# Designing a minibinder against a bacterial VOC family protein

The target is a bacterial protein of the vicinal oxygen chelate (VOC) family, possibly a single domain of a longer chain.

Target sequence: MSRIFGAVRQNGYVVRDIDAAMKHWVEVIGVGPWFYIDRVQTDWFSHRGKESAVEMSIALANSGDLQIELIQQRNDAPSMYKEFLDAGREGLQHVAFWSTDYQSLYDRALGLGYRIGHEGQIGGPQGRFAYFDTEAHPDTIVEISDISGAKGAFFEHIRRKAMDWDGTDPIRPVTR

Starting binder, 76 residues: SELEEIAAEAQELLDEGGDTDEQQDEAFDIVIELAQWLNANEELSDEEEAIIDEIKDLFDQAMPNVDIEDLLSIML

Predicted complex (target, then binder):
């Protein structure tokens, strides 16, 4: 684990076809169940300091304590997801660290020389997240995420549903 | 109705009591059912709004450390 950020808790994938990606993860890799959000509602979202109207679908599942996130951006709004795709990339876009003291970790990361690429909030004031863009390598970046509120409760639910999953009901739409 | 069935599930969960991981997991399952129903039903009657408020009140009693409105904002 990182001596600064703790354990990696999520590997995030940006994909062009989230339905095909979920199917592959279920049928080939054997990871599930997947909680699917067709349209993510951000409380706010900022790309490089400017408000952005990003629209995305997200699928979440756990492989033990490691969460796998699949993201398909649905529009052309500015984001690091769109930058990744425009650079000809598809696949592992971020590794994420989770915190119950998010502001302290955020300030520490800035003090280490990290800069924000994009950031936002999902599920109220305890649902902030930030993606950095100062890695030595541009293709896979670091995210920090606040899990002290409703988002963290949802992530824990996903982890628990994976613990004895028998392969049935593999894709579980949350929003429809 | 399906909404009345969700409310009945929430009342049963609260009546069982407890503070176990299993109870929290069941409460979360109920919120997912509510979110799915809300996403499928855009125009709400006064009666439906009252039942939804009842489900939210029952959830708040079952999971007092999680804000139901914050949780629904993820799912809606």

The site includes a helical stretch of the target from A150 to K161, a loop around G123, the strand residue F35 and the tail from P173 to R176. The binder meets it mainly with helices 2 and 4.

All structures and outcomes here are computed, so even the most plausible effect on binding remains unmeasured. Each variant is compared with the reference, the best design so far. Edits always refer to the binder.

## The target's helix and the binder's periphery

What does D25W/M75I do? Prediction: it ranks far worse. In helix 2, D25 hydrogen-bonds to target H157 and forms a salt bridge with K161. Tryptophan lies against target E156, H157 and R160 but makes neither bond. In helix 4, I75 gives up methionine's contact with target F154 while gaining a backbone hydrogen bond to T175. Either loss could matter.

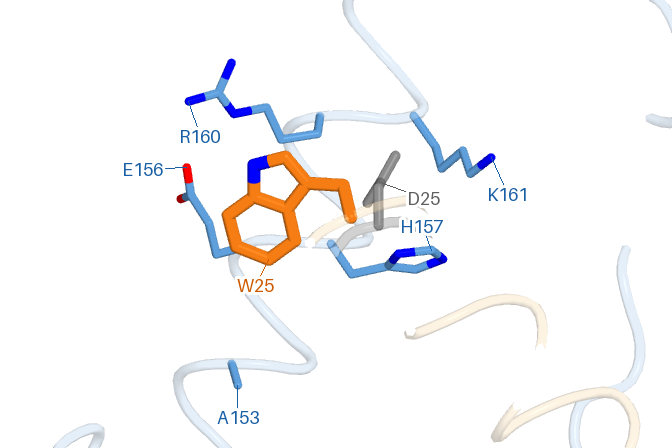
D25W near target H157, R160 and K161, with the old side chain gray, the new one orange and target residues blue. Throughout, dashed lines are the polar contacts of just the one model drawn; the discussion ignores those that don't recur across predictions.

How does L76R fare at the binder's C-terminus? Prediction: the ranking is about the same. Leucine only grazes target Q41, and arginine grazes Q41 and T175, suggesting an edge position with room for a charge. Binder I32 loses contact with target F35, at no evident cost.

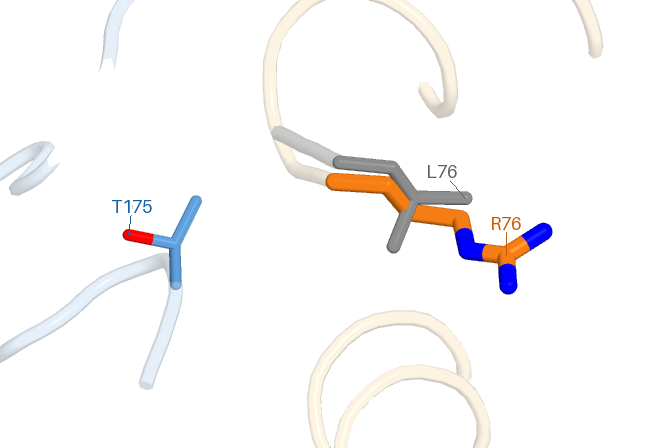
L76R beside target T175.

What about S45T, in a binder loop? Prediction: no real change. Neither serine nor threonine keeps in contact with the target.

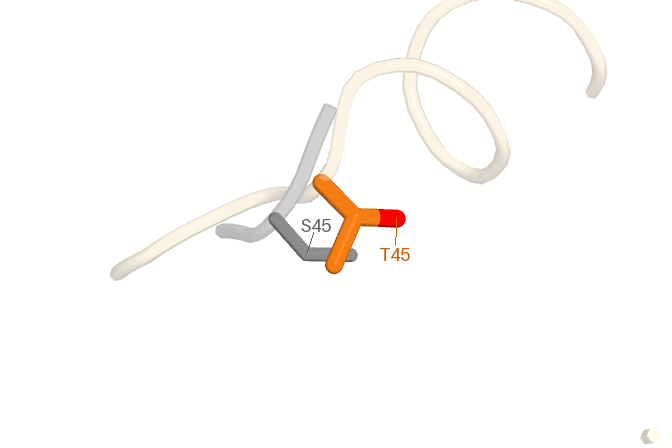
S45T, with no target residue close enough to draw.

What happens with I32S/L76F? Prediction: the pair is expected to hurt badly. I32 in helix 2 rests against target F35, a hydrophobic contact that the small, polar serine does not keep. F76 reaches target R176, but binder D29 and Q36 lose their hydrogen bonds to target H157 and P173, and binder F28 leaves target A153. Helix 2 may be less well seated.

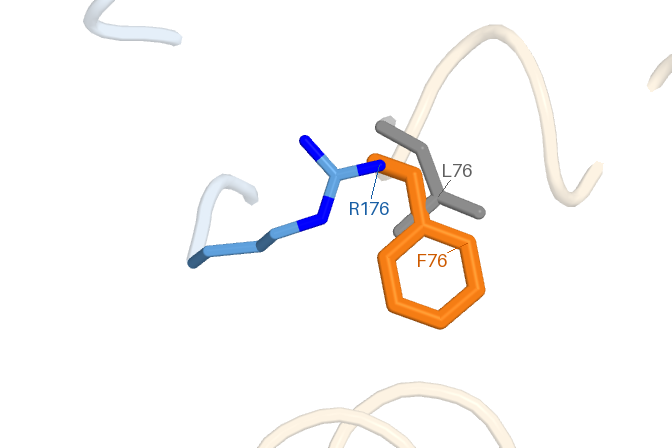
L76F beside target R176.

## Helix 4 and its surroundings

Where does D70T/L71R land? Prediction: far below the reference. Binder D70 sits against target G123 and G124, and L71 against A150. Both replacements make only glancing contact, and neighboring binder residues V66 and I74 lose contacts too. A long, charged arginine is plausibly a poor partner for alanine's methyl group, though the threonine may share the blame.

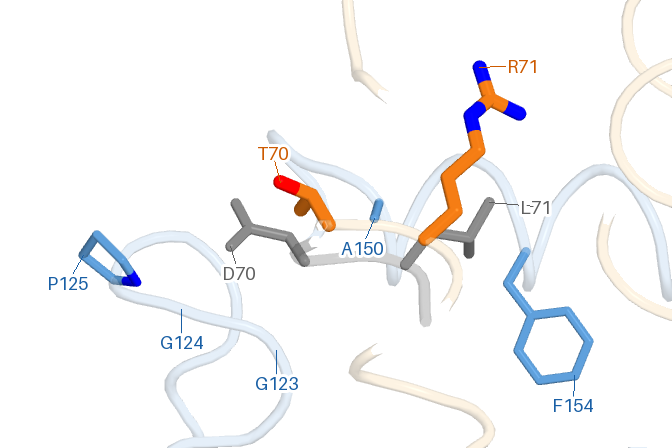
D70T/L71R near target G123, G124, A150 and F154.

How does D70E/L76F compare? Prediction: it ranks worse. Glutamate keeps the charge and the contact with target G123 but loses G124, while F76 merely brushes target Q41 and T175. Binder D29 also loses its hydrogen bond to target H157.

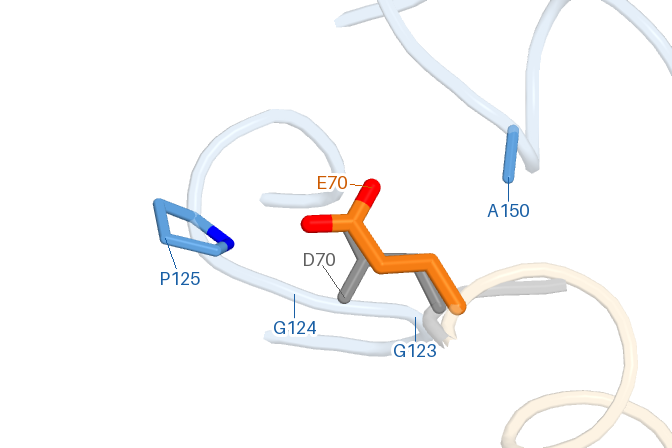
D70E near target G123, G124, P125 and A150.

What comes of W37Y/I68V? Prediction: an effective tie. These conservative edits in helices 2 and 4 have no lasting target contact before or after.

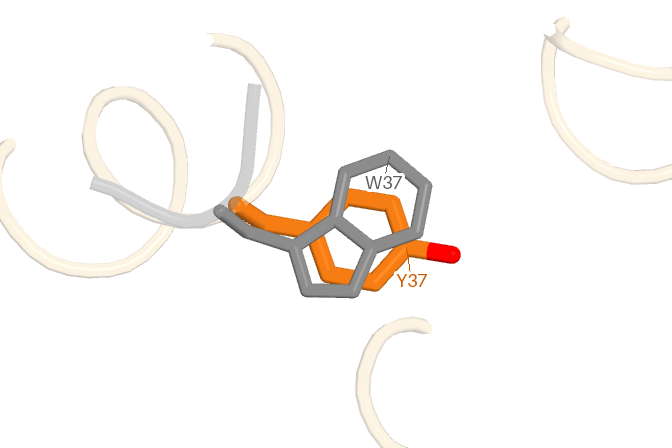
W37Y, with no target residue within drawing range.

And I32L/D70E? Prediction: this combination is expected to hurt. Leucine touches target V174 instead of F35, and binder M75 loses target F154. E70 reaches both target glycines here, so the cost may lie in rearranged hydrophobic packing, although glutamate is never tested alone.

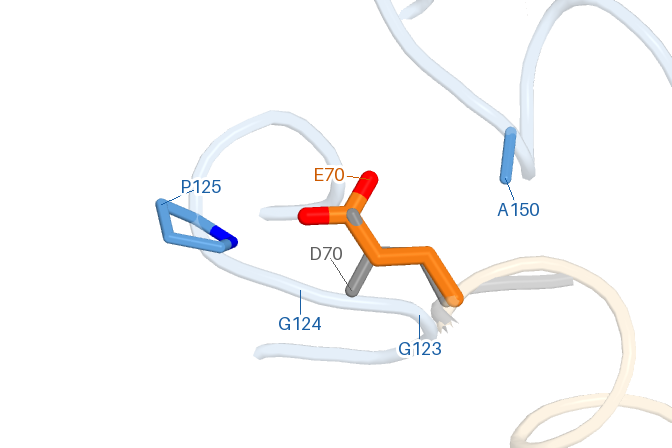
D70E alongside target G123, G124, P125 and A150.

What is the effect of D70G/L76Q? Prediction: it ranks far worse. G70 hardly reaches target G123 and A150, and binder V66 comes away from target A150 and A153. Q76 only skims target R39, Q41 and T175. Glycine removes a contacting side chain and tends to destabilize helices, making it the likelier culprit.

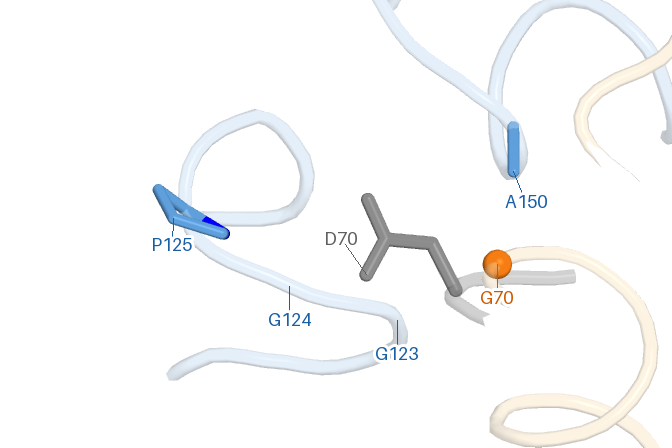
D70G near target G123, G124, P125 and A150.

How does helix 4 take L71N/S73N? Prediction: the design ranks much worse. N71 still meets target A150, but offers a polar amide in place of a hydrocarbon. N73 loses serine's light touch on target G123 and G124, and binder V66 and I74 lose target A150 and G123, respectively. Together with L71R, this suggests that position 71 prefers a nonpolar side chain.

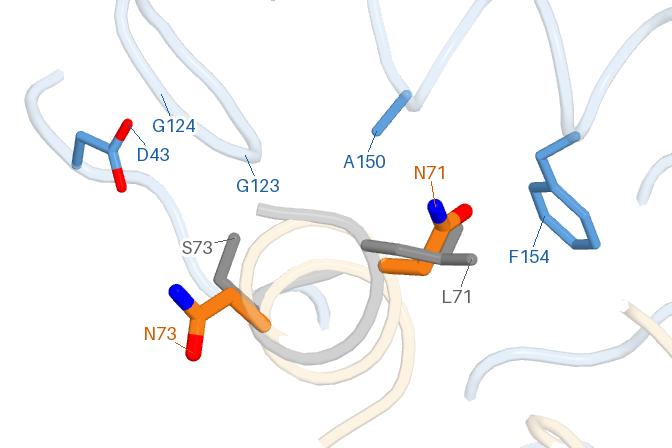
L71N/S73N near target D43, G123, G124, A150 and F154.

## Helix 2 and the target's basic patch

What does Q24L/F28Y change? Prediction: the edits are expected to hurt greatly. Position 24 stays clear of the target with either residue. Tyrosine keeps F28's contacts with target A153, F154 and H157 and adds a hydrogen bond to the F154 backbone, while binder V66 loses target A150. The contacts do not readily explain so large a drop, though burying a hydroxyl may cost more than its bond repays.

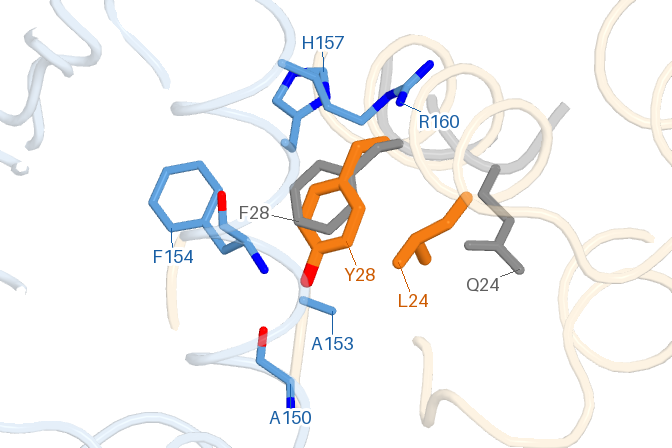
Q24L/F28Y near target A153, F154, H157 and R160.

What about D29E alone? Prediction: it ranks better and becomes the reference. Glutamate keeps the salt bridge with target K161 but drops the hydrogen bond to H157. Nearby, binder Q24 gains a hydrogen bond to target R160 as binder D21 loses its salt bridge there. The longer side chain may reach the lysine more comfortably.

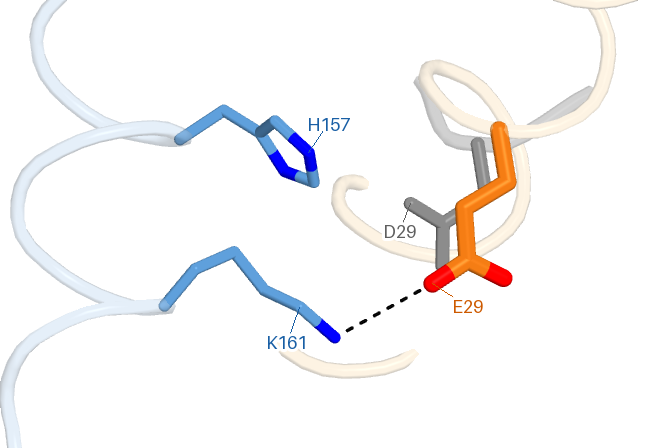
D29E with target H157 and K161.

## Outlying positions and the charged edge

Does E12A matter? Prediction: the ranking hardly moves. This helix 1 position makes no sustained contact with the target as either glutamate or alanine.

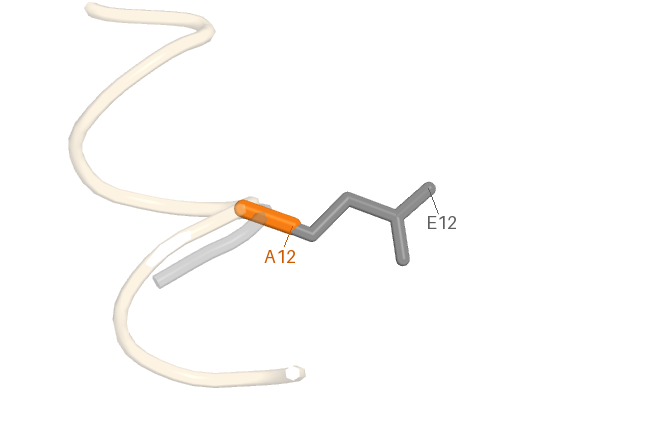
E12A, with no target residue near enough to show.

How does E42P/L76V turn out? Prediction: it ranks far better, and both edits carry forward. Loop position 42 stays off the target, and V76 just brushes target Q41, where the reference's leucine has no stable contact. The gains lie elsewhere: binder Q36 and N39 form hydrogen bonds to the backbone of target V174, and binder D70 picks up target G124. Proline may stiffen the loop after helix 2, but the edits' contributions cannot be separated.

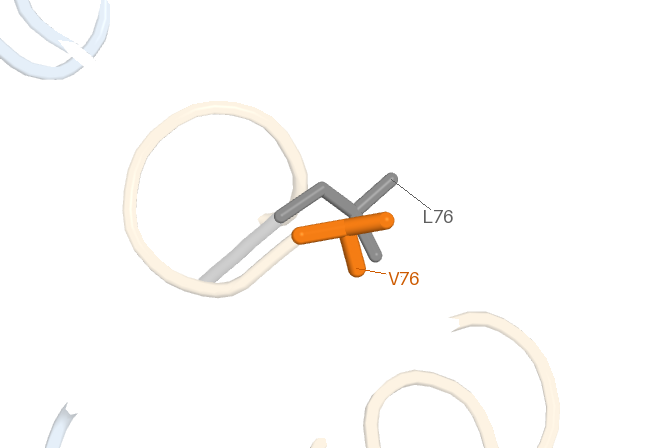
L76V, with no target residue close enough to appear.

What happens to the design with D21V/E29Q? Prediction: it ranks far worse. Valine still lies against target R160, but neutral glutamine loses the salt bridge to K161, and binder V66 loses target A150. Removing negative charge opposite a basic patch is the likely cause.

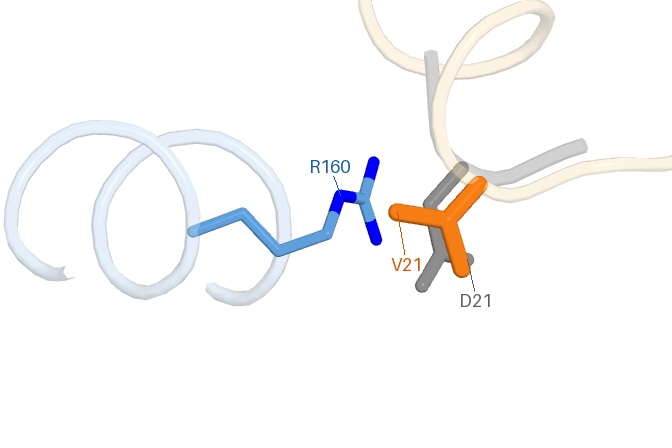
D21V beside target R160.

Where does W37F/A62I rank? Prediction: better, so it becomes the reference. F37 lightly touches target R176, which tryptophan does not, while I62 in helix 3 stays off the target, like the alanine before it. Binder Q24 loses its hydrogen bond to target R160. These contacts hardly explain the gain, which might come from packing within the binder.

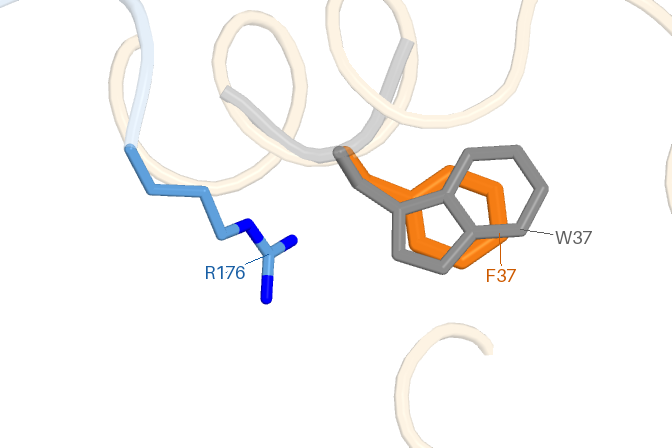
W37F beside target R176.

## What this target wants

The best design carries D29E/W37F/E42P/A62I/L76V. It ranks far better than the start, and its interface is predicted with confidence.

Final sequence: SELEEIAAEAQELLDEGGDTDEQQDEAFEIVIELAQFLNANPELSDEEEAIIDEIKDLFDQIMPNVDIEDLLSIMV

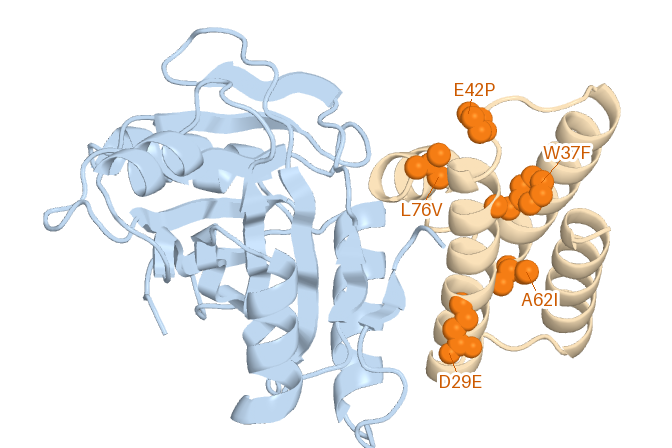
The final complex, with the target pale blue, the binder pale orange and side chains that differ from the start as orange spheres.

The predictions favor acidic residues opposite the target's basic patch. Binder D25 bonds with target H157 and R160, E29 pairs with K161, and D21 lies against R160. At position 29, glutamate outranks aspartate.

Beside this patch, they favor a hydrophobic face: binder F28 against target A153, F154 and H157, I32 against F35, and V66, I74 and M75 across the surface around A150 and F154. Binder L71 appears best kept nonpolar, and every variant replacing D70, next to the target's glycine loop, ranks lower.

Along the target's tail, the modelled interface uses the polar binder residues Q36 and N39 for hydrogen bonds to the backbone of P173 and V174, while binder E2 forms a salt bridge with target R176.

The predictions argue against removing the acids, adding polar groups to the hydrophobic face or putting glycine in helix 4, though this evidence comes from paired edits. They favor keeping those central contacts and exploring peripheral positions such as 37, 42, 62 and 76, where edits with little direct contact accompany better rankings.